Researcher: The target is a redoxin domain-containing protein from Pirellulaceae.

Target sequence: MSRPLCTALQLIVLLCHAPNVGAIDPVGTLDSTNLSPISVIDADGDVINVQTINVPTLLARKPITIIFVKHDCPVANSYMPTLNRLFERVDRSQMNFAFVYPSQSISVADVESHCRQYQIKVPVYIDTDLQLARTLDATVTPEAVVLDSTGAVRYRGRIDDRIVGYGKRRPSATRDDLAEAITDVLSNHPVRVPETKAIGCIIPR

Starting nanobody, numbered sequentially: QVQLQESGGGLVQPGGSLRLSCAASGTTVSRNAMGWYRQAPGKERELVASIYSSGSTHYAESVEGRFTISRDNVKNTLYLQMNSLKPEDTAMYYCRDILSGSWGQGTQVTVSS

Computed backbone of the complex, before any changes:
């Protein structure tokens, strides 16, 4: 490959030449390596076993918003109405959504029961070896990660600012951080606030 | 379903002003991220201005200070006030509900002497 000369020229030309779509400002990049098998629940609640999920499969040539959740996390569960409303507002031909359960011990039955209880209608996956959570540097539930179609992380953090700290919450959010990040990605310009601190239940490491 | 109808385009001299309107149904402009885009002949469609549900706004560098995006919640209508118009502002202007991906049919703005 032409790495020797292009690398040096790209460093200098990068200051004078920024030919990208919306000046993407990634927080990190998802590795192209295959992820551990996780289960998928379709819109009818039927479990579809998936052996491997990888970056091309997750992206399907579209941006994706991944939300880490746990069935027994009160913080994540309190956000389900907000997340369901967001899912309904976003045209899924432009962006995919997925809930990911980062748990070594959660069963398909637990996920199925949780989806019924909270009327979850997005695709769901179980991250049994926590590989996806580690790759995306997700540390709590709920935590959202927005990837563009190239696999670059455009946003990582909280759903909104309703939860201020441990035991503290506002009556209503004053910042819709995830929705604004999605808006920025779908508008092809840099995410204004590409990273926020999510507060929730710790994902074991 | 979201329906968007633009109006207010036309022919104007350089330095003039126009106000574009976008009547919306099937969406609430005060609760959704809305935007104005434009497409000049032979060019790609580009974002001109957007307004988030919070009311915060974003402008393309080429129009900042000259254009103002706003909304009327009672009429459920999005506006673009365009001042100090230049020939390079000549384009078809489109209203968009950004999250739903819905577009209006567009309204032509032509700036020429």
């Amino acid at each position: 490959m032409s790495r020797p000369l292009c690398t040096a020229l790209q460093l200098i030309v990068l200051l004078c030449h920024a030919p990208n779509v919306g000046a993407i400002d990634p927080v990190g990049t998802l590795d192209s390596t295959n992820l551990s098998p996780i289960s998928v629940i379709d819109a009818d609640g039927d479990v579809i076993n998936v052996q491997t999920i990888n970056v091309p499969t997750l992206l399907a040539r579209k941006p994706i918003t991944i939300i880490f959740v746990k069935h027994d996390c009160p913080v994540a569960n309190s956000y389900m109405p907000t997340l369901n409303r967001l899912f309904e507002r976003v045209d899924r031909s432009q962006m995919n959504f997925a809930f990911v359960y980062p748990s070594q011990s959660i069963s398909v039955a637990d996920v199925e029961s949780h989806c019924r209880q909270y009327q979850i209608k997005v695709p769901v996956y179980i991250d049994t070896d926590l590989q996806l959570a580690r790759t995306l540097d997700a540390t709590v539930t709920p935590e959202a990660v927005v990837l563009d179609s190239t696999g670059a992380v455009r946003y990582r953090g909280r759903i909104d600012d309703r939860i201020v700290g441990y035991g503290k919450r506002r009556p209503s959010a004053t910042r819709d951080d995830l929705a604004e990040a999605i808006t920025d990605v779908l508008s092809n310009h840099p995410v204004r606030v590409p990273e926020t601190k999510a507060i929730g239940c710790i994902i074991p490491r | 379903q979201v329906q968007l109808q633009e109006s207010g385009g036309g022919l104007v001299q350089p330095g003039g002003s126009l106000r574009l309107s976008c009547a919306a149904s099937g969406t609430t402009v005060s609760r959704n991220a809305m935007g104005w885009y434009r497409q000049a002949p032979g060019k790609e469609r580009e974002l001109v201005a957007s307004i988030y549900s919070s009311g915060s706004t974003h402008y393309a560098e080429s129009v900042e200070g000259r254009f103002t995006i706003s909304r009327d919640n009672v009429k459920n209508t999005l506006y673009l006030q365009m001042n100090s118009l230049k020939p390079e502002d000549t384009a078809m202007y489109y209203c968009r509900d950004i999250l739903s991906g819905s577009w209006g049919q567009g309204t032509q703005v032509t700036v020429s002497s």

Modeller: All the structures and outcomes here are computed predictions, not laboratory measurements.

Researcher: The first mutant is L99F. In the binder's CDR3, L99 rests against target R89, V90, I182 and T183, and pairs backbones with D91. Would binding suffer?

Modeller: No, predicted binding improves, making this the current lead. F99 lies against target L86, R89 and V90, keeps the D91 pairing and adds a backbone hydrogen bond to Q94. The flat ring probably fits this largely nonpolar patch better.

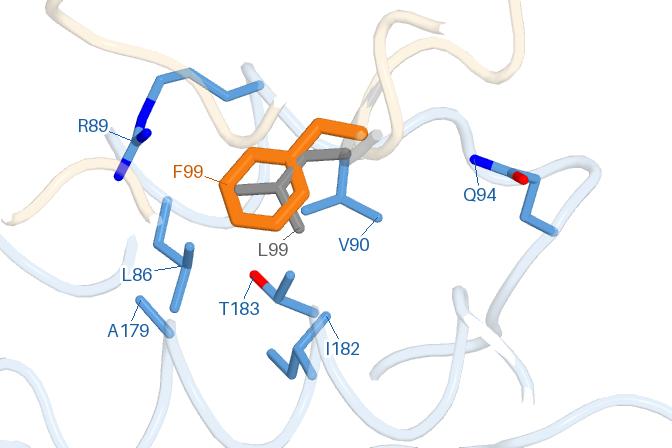
L99F near target L86, R89 and V90, with the old side chain gray, the new one orange and target residues blue. Throughout, dashed lines are the polar contacts of just the one model drawn; some don't hold up in repeat predictions, and the text doesn't count them.

Researcher: In CDR1, N32 now grazes target R89. In CDR2, Y52 lies against target E180, T183, D184 and R192, hydrogen bonding to D184. Would N32L/Y52R strengthen binding?

Modeller: No, it is predicted to weaken sharply, with no reliable binding arrangement. Losing the well-seated tyrosine is a plausible cause, but the substitutions can't be separated.

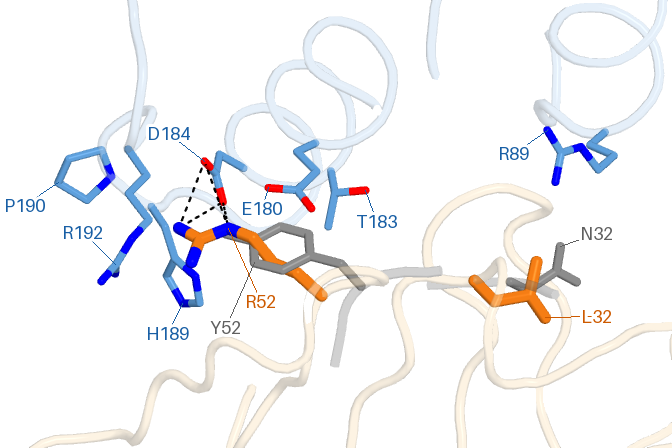
N32L/Y52R with target R89, E180, D184 and R192.

Researcher: Y52N/S54H replaces that tyrosine and a CDR2 serine that hydrogen bonds to target E180. Before I order it, does it hurt binding?

Modeller: Yes, predicted binding suffers badly, and the model can't place the binder with confidence. Asparagine may be too small to cover the helix as tyrosine does, though H54 could contribute.

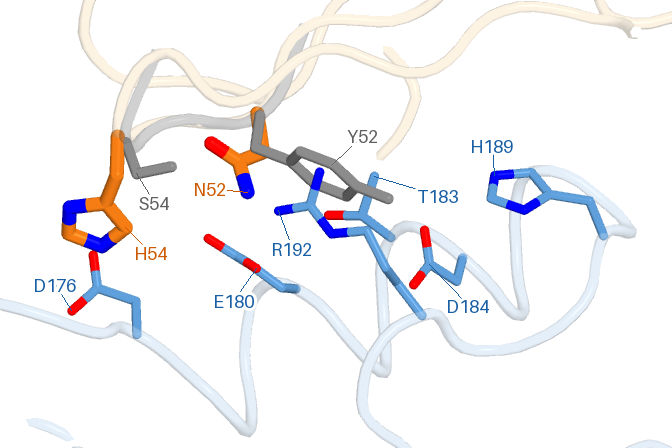
Y52N/S54H laid onto the current lead's pose, near target D176, E180 and D184.

Researcher: Y52N/S56A also changes a CDR2 serine that only brushes target E180 and R192. Improvement or regression?

Modeller: A large predicted regression, again without a trustworthy structure. Since S56 makes so little contact, suspicion falls on position 52.

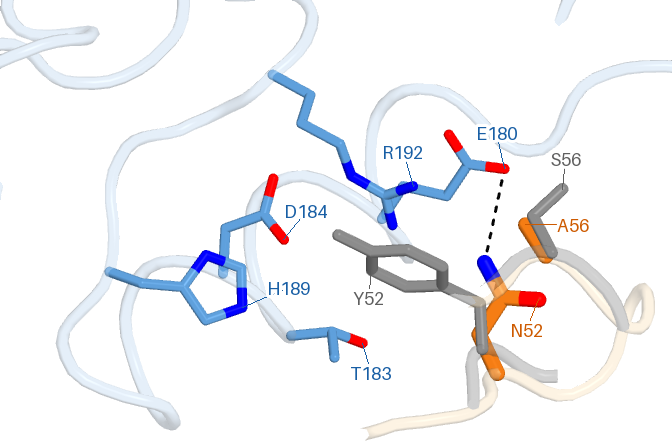
Y52N/S56A near target E180, D184 and R192.

Researcher: Y52Q changes only the tyrosine on the target's E180 to D184 stretch. Gain, loss or no change?

Modeller: A large predicted loss. Q52 still touches target E180 and T183 and hydrogen bonds to D184, but no longer packs against D184 or R192. Apparently the hydrogen bond can't stand in for the ring's broad surface.

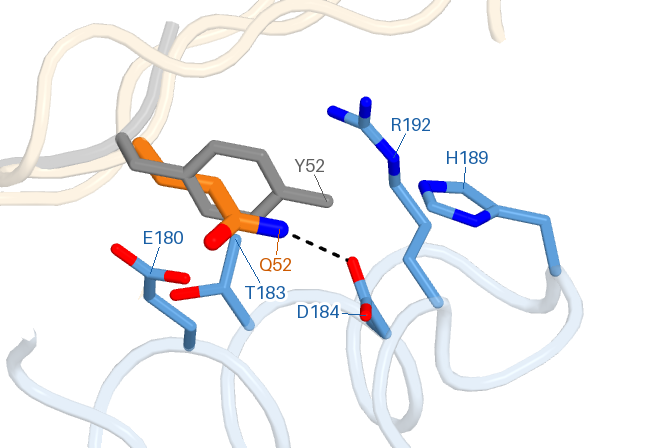
Y52Q near target E180, T183, D184 and R192.

Researcher: Next is F99Y/S100L in CDR3. F99 sits on target L86, R89 and V90, while S100 skims R89, D91 and Q94. Would binding suffer?

Modeller: No, it is expected to improve, and both substitutions join the current lead. Y99 keeps the same partners, L100 remains peripheral, and binder R31 loses a backbone hydrogen bond to target R89. These contacts don't explain the gain.

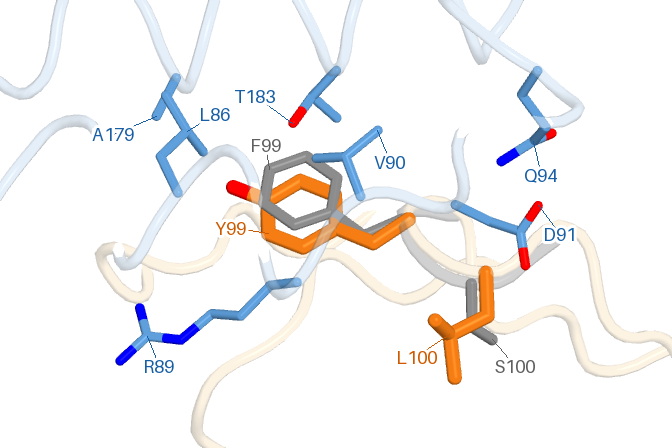
F99Y/S100L near target L86, R89, V90, D91 and Q94.

Researcher: Now N32D/S56G/H58R/L100R. N32, S56 and L100 make only glancing contacts, and H58 in CDR2 leans on target H189. Would binding get stronger?

Modeller: Yes, the prediction is stronger, and all four enter the current lead. D32 forms a salt bridge with target R89. R58 forms one with target D184, hydrogen bonds to H189 and the P190 backbone, and lies along H189 and R192. R100 rests on target R89 and hydrogen bonds to the E88 and R89 backbone, while G56 makes no lasting contact.

Binder T27 also gains a hydrogen bond to target R89, and framework L47 meets target S187. Charge pairing plausibly helps, even though both new arginines sit near target arginines, but no substitution can take the credit alone.

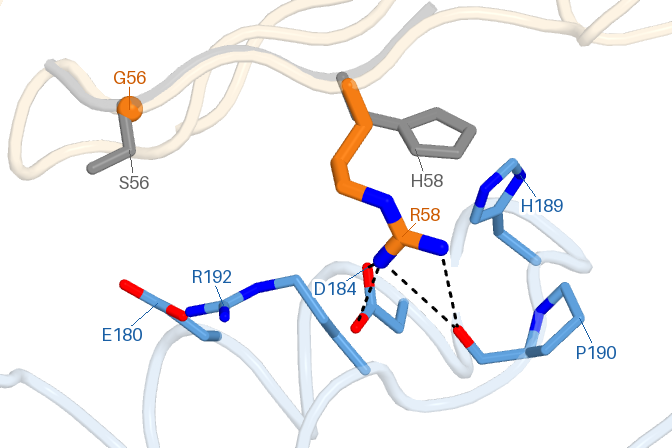
H58R and S56G near target E180, D184, H189, P190 and R192.

Researcher: Y52 now covers target E180, T183 and D184, still hydrogen bonding to D184. Before I order Y52W, does it hurt?

Modeller: Yes, predicted binding drops steeply. W52 packs only against target E180, and the D184 hydrogen bond is gone. Being aromatic seems insufficient: the larger ring probably can't settle into the same space.

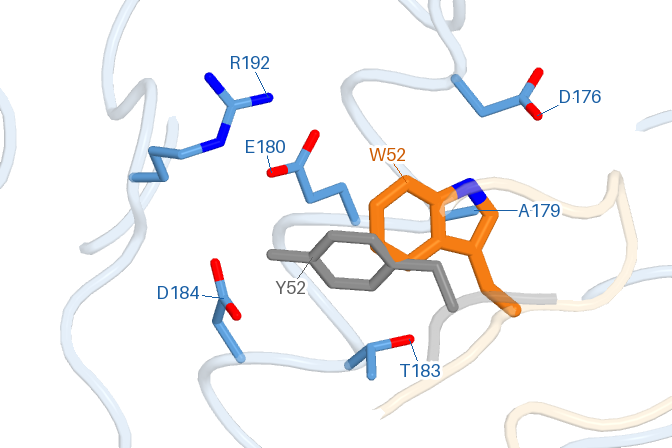
Y52W near target E180, T183 and D184.

Researcher: S54N/R58W changes a serine now just skirting target D176 and E180, plus the arginine paired with target D184. Improvement or regression?

Modeller: Neither: it is predicted to perform on par, so the current lead stays. W58 keeps contact with target H189 and R192 but gives up the salt bridge and hydrogen bonds. N54 meets target D176 and hydrogen bonds to E180. Either that compensates, or a ring serves about as well as arginine at 58.

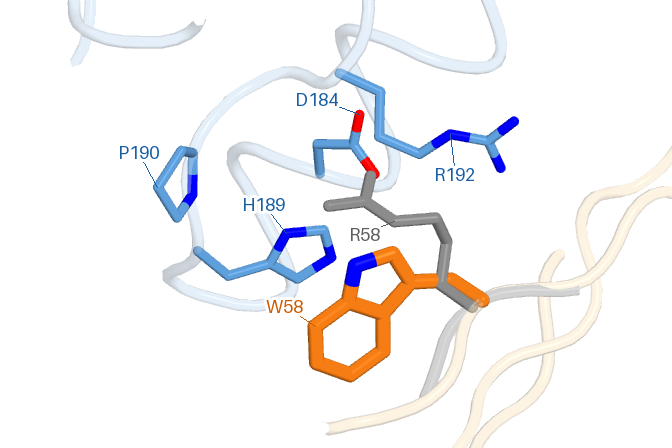
R58W near target D184, H189, P190 and R192.

Researcher: T27V/S54I replaces the same serine and the CDR1 threonine that hydrogen bonds to target R89. Gain, loss or no change?

Modeller: A predicted loss. V27 lacks the hydroxyl and no longer holds the target, while I54 presses against target D176. The missing hydrogen bond or a greasy group beside a carboxylate could each be responsible.

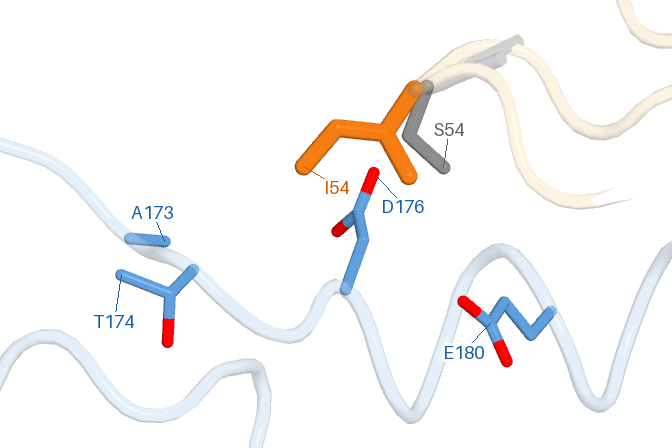
S54I near target D176 and E180.

Researcher: Y99 covers target L86, R89 and V90, and R100 grips the E88 and R89 backbone. With Y99L/R100T, would binding suffer?

Modeller: Yes, severely, in the prediction. L99 keeps its backbone hydrogen bonds but packs only on target V90, and T100 hardly reaches the target. Leucine's poorer showing against phenylalanine earlier suggests the ring matters, though losing R100 may also count.

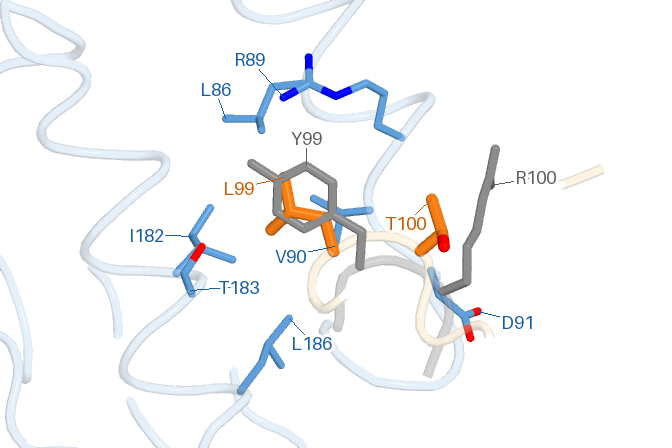
Y99L/R100T near target L86, R89, V90 and D91.

Researcher: A33, in CDR1, sits against target T183. Would A33F strengthen binding?

Modeller: No, predicted binding is much weaker. F33 reaches target A179, E180 and T183, and binder Y99 gains contacts with that helix, but binder T27 loses its hydrogen bond to target R89. The bulk probably shifts the binder out of a close fit, so added contact needn't mean a better interface.

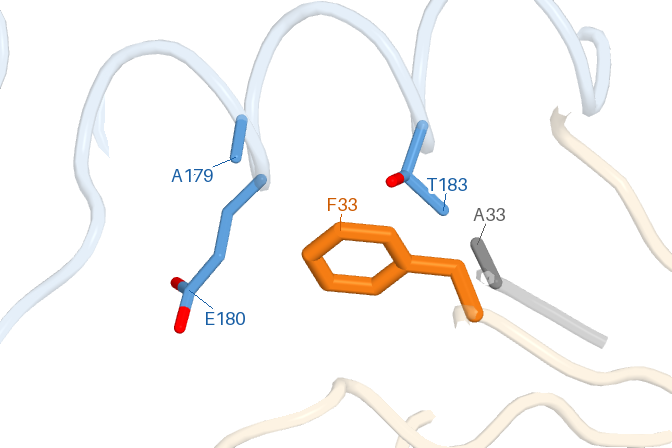
A33F near target A179, E180 and T183.

Researcher: D32N/R58N/Y99L/R100T changes the salt-bridge partners of target R89 and D184, along with the CDR3 pair resting on R89. Does it hurt binding?

Modeller: Yes, the computed loss is large. Both salt bridges vanish, although N58 touches target H189 and hydrogen bonds to R192. L99 meets target V90 and T183, while N32 and T100 make only faint contact. Y99L/R100T fares very poorly by itself, so this says little about what the salt bridges are worth.

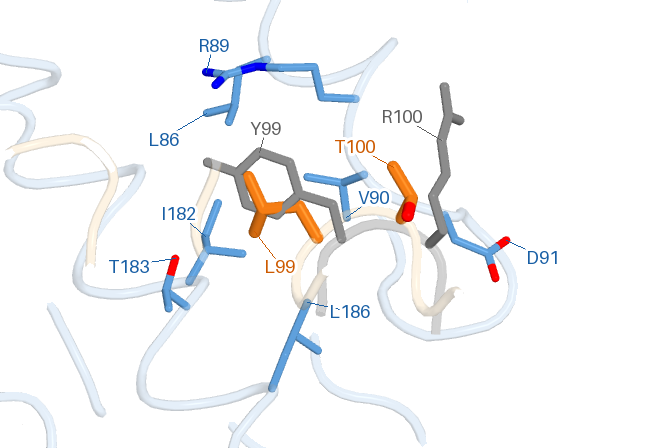
Y99L/R100T near target L86, R89, V90 and T183.

Researcher: Y52T puts a short, branched side chain where tyrosine spans target E180, T183 and D184. Improvement or regression?

Modeller: A predicted regression, though not a drastic one. T52 keeps target E180 and T183 but loses D184, probably for lack of reach. The contacts don't explain why it costs less than glutamine does in the earlier design.

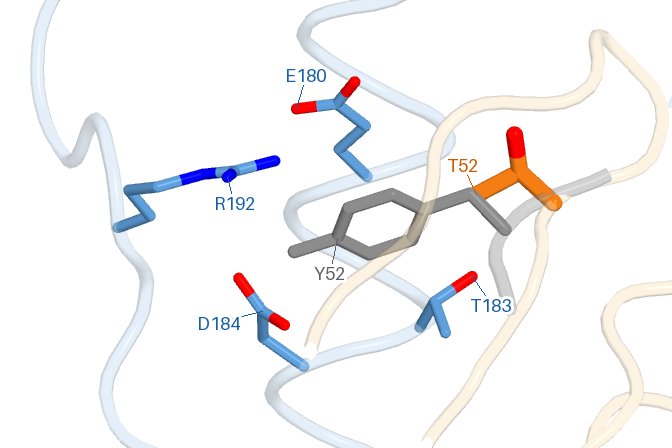
Y52T near target E180, T183 and D184.

Researcher: Consider R31Y/Y52W/S53G/Y99F. R31 in CDR1 brushes target R89, S53 in CDR2 brushes target A179, and both tyrosines sit as before. Gain, loss or no change?

Modeller: A large predicted loss. Y31 lies on target R89, G53 grazes D176, and F99 keeps the tyrosine's contacts. W52 again packs only on target E180. Since Y52W alone is very damaging, it is the likeliest cause.

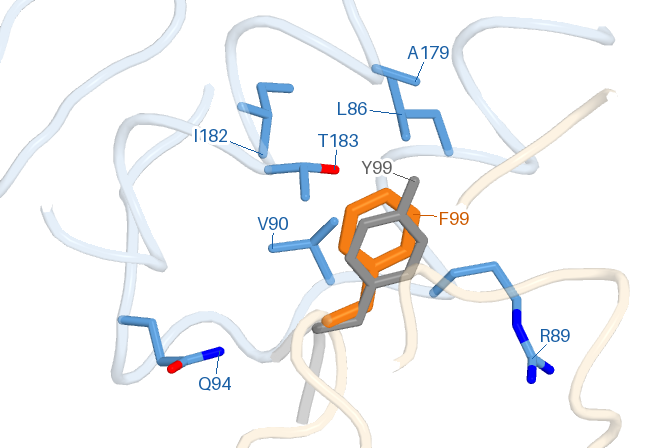
Y99F near target L86, R89, V90 and Q94.

Researcher: R31W/A33S/Y52Q/Y99V changes the light contact with target R89, the alanine on target T183 and both of those tyrosines. Would binding suffer?

Modeller: Yes, predicted binding falls heavily, and no dependable arrangement emerges. Removing both rings probably undermines both contact patches, and the effects of W31 and S33 can't be read.

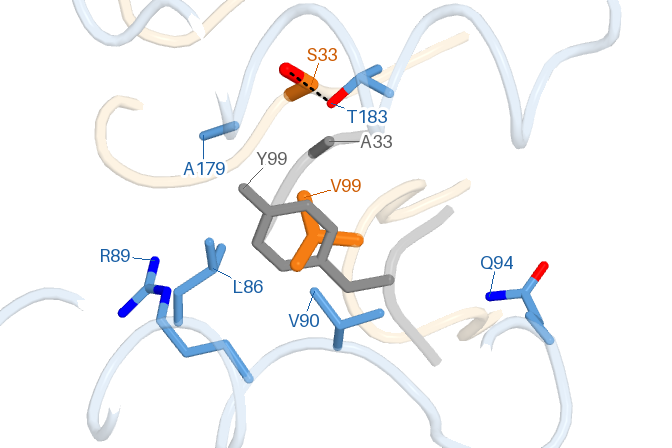
Y99V and A33S near target L86, R89, V90 and T183.

Researcher: T27 hydrogen bonds to target R89, and R96 in CDR3 to target Q94 and the L186 backbone. Would T27N/R96D strengthen binding?

Modeller: No, it is expected to be far weaker, and the binder's placement is uncertain. Aspartate is short and can't donate hydrogen bonds as arginine does, which may explain it, but T27N isn't excluded.

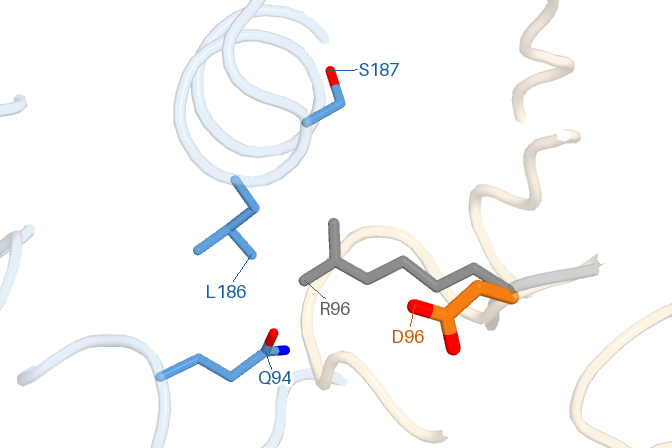
R96D laid onto the current lead's pose, near target Q94, L186 and S187.

Researcher: Which design comes out best overall?

Modeller: The one carrying N32D/S56G/H58R/L99Y/S100R relative to the start. It is predicted to bind far better than the starting nanobody, with a confidently modelled interface.

Final sequence: QVQLQESGGGLVQPGGSLRLSCAASGTTVSRDAMGWYRQAPGKERELVASIYSSGGTRYAESVEGRFTISRDNVKNTLYLQMNSLKPEDTAMYYCRDIYRGSWGQGTQVTVSS

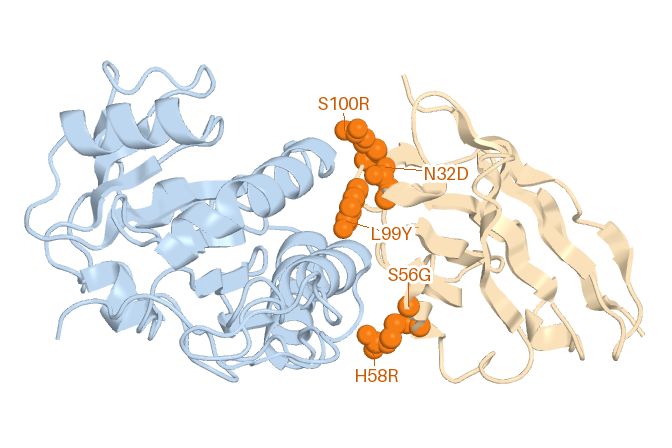
The whole final complex, with the target pale blue, the binder pale orange and side chains that differ from the start as orange spheres.

Researcher: What does this target want from a binder?

Modeller: The predictions favor two aromatic anchors. Binder position 52 prefers tyrosine, lying across target E180, T183 and D184 and hydrogen bonding to D184. Position 99 prefers phenylalanine or tyrosine over target L86, R89 and V90, with its backbone bonded to D91 and Q94. Binder A33, facing target T183, seems best kept small.

Around these, they favor polar partners, though the evidence comes from combined substitutions: T27, D32 and R100 surrounding target R89, and R96 reaching target Q94 and L186. Position 58 suits a large side chain against target H189 and R192, either arginine or, alongside N54, tryptophan.

They argue against replacing Y52, even with another aromatic, against bulk at 33 and against trading the ring at 99 for an aliphatic side chain. More tentatively, avoid an acid at 96 and nonpolar side chains at 27 and 54.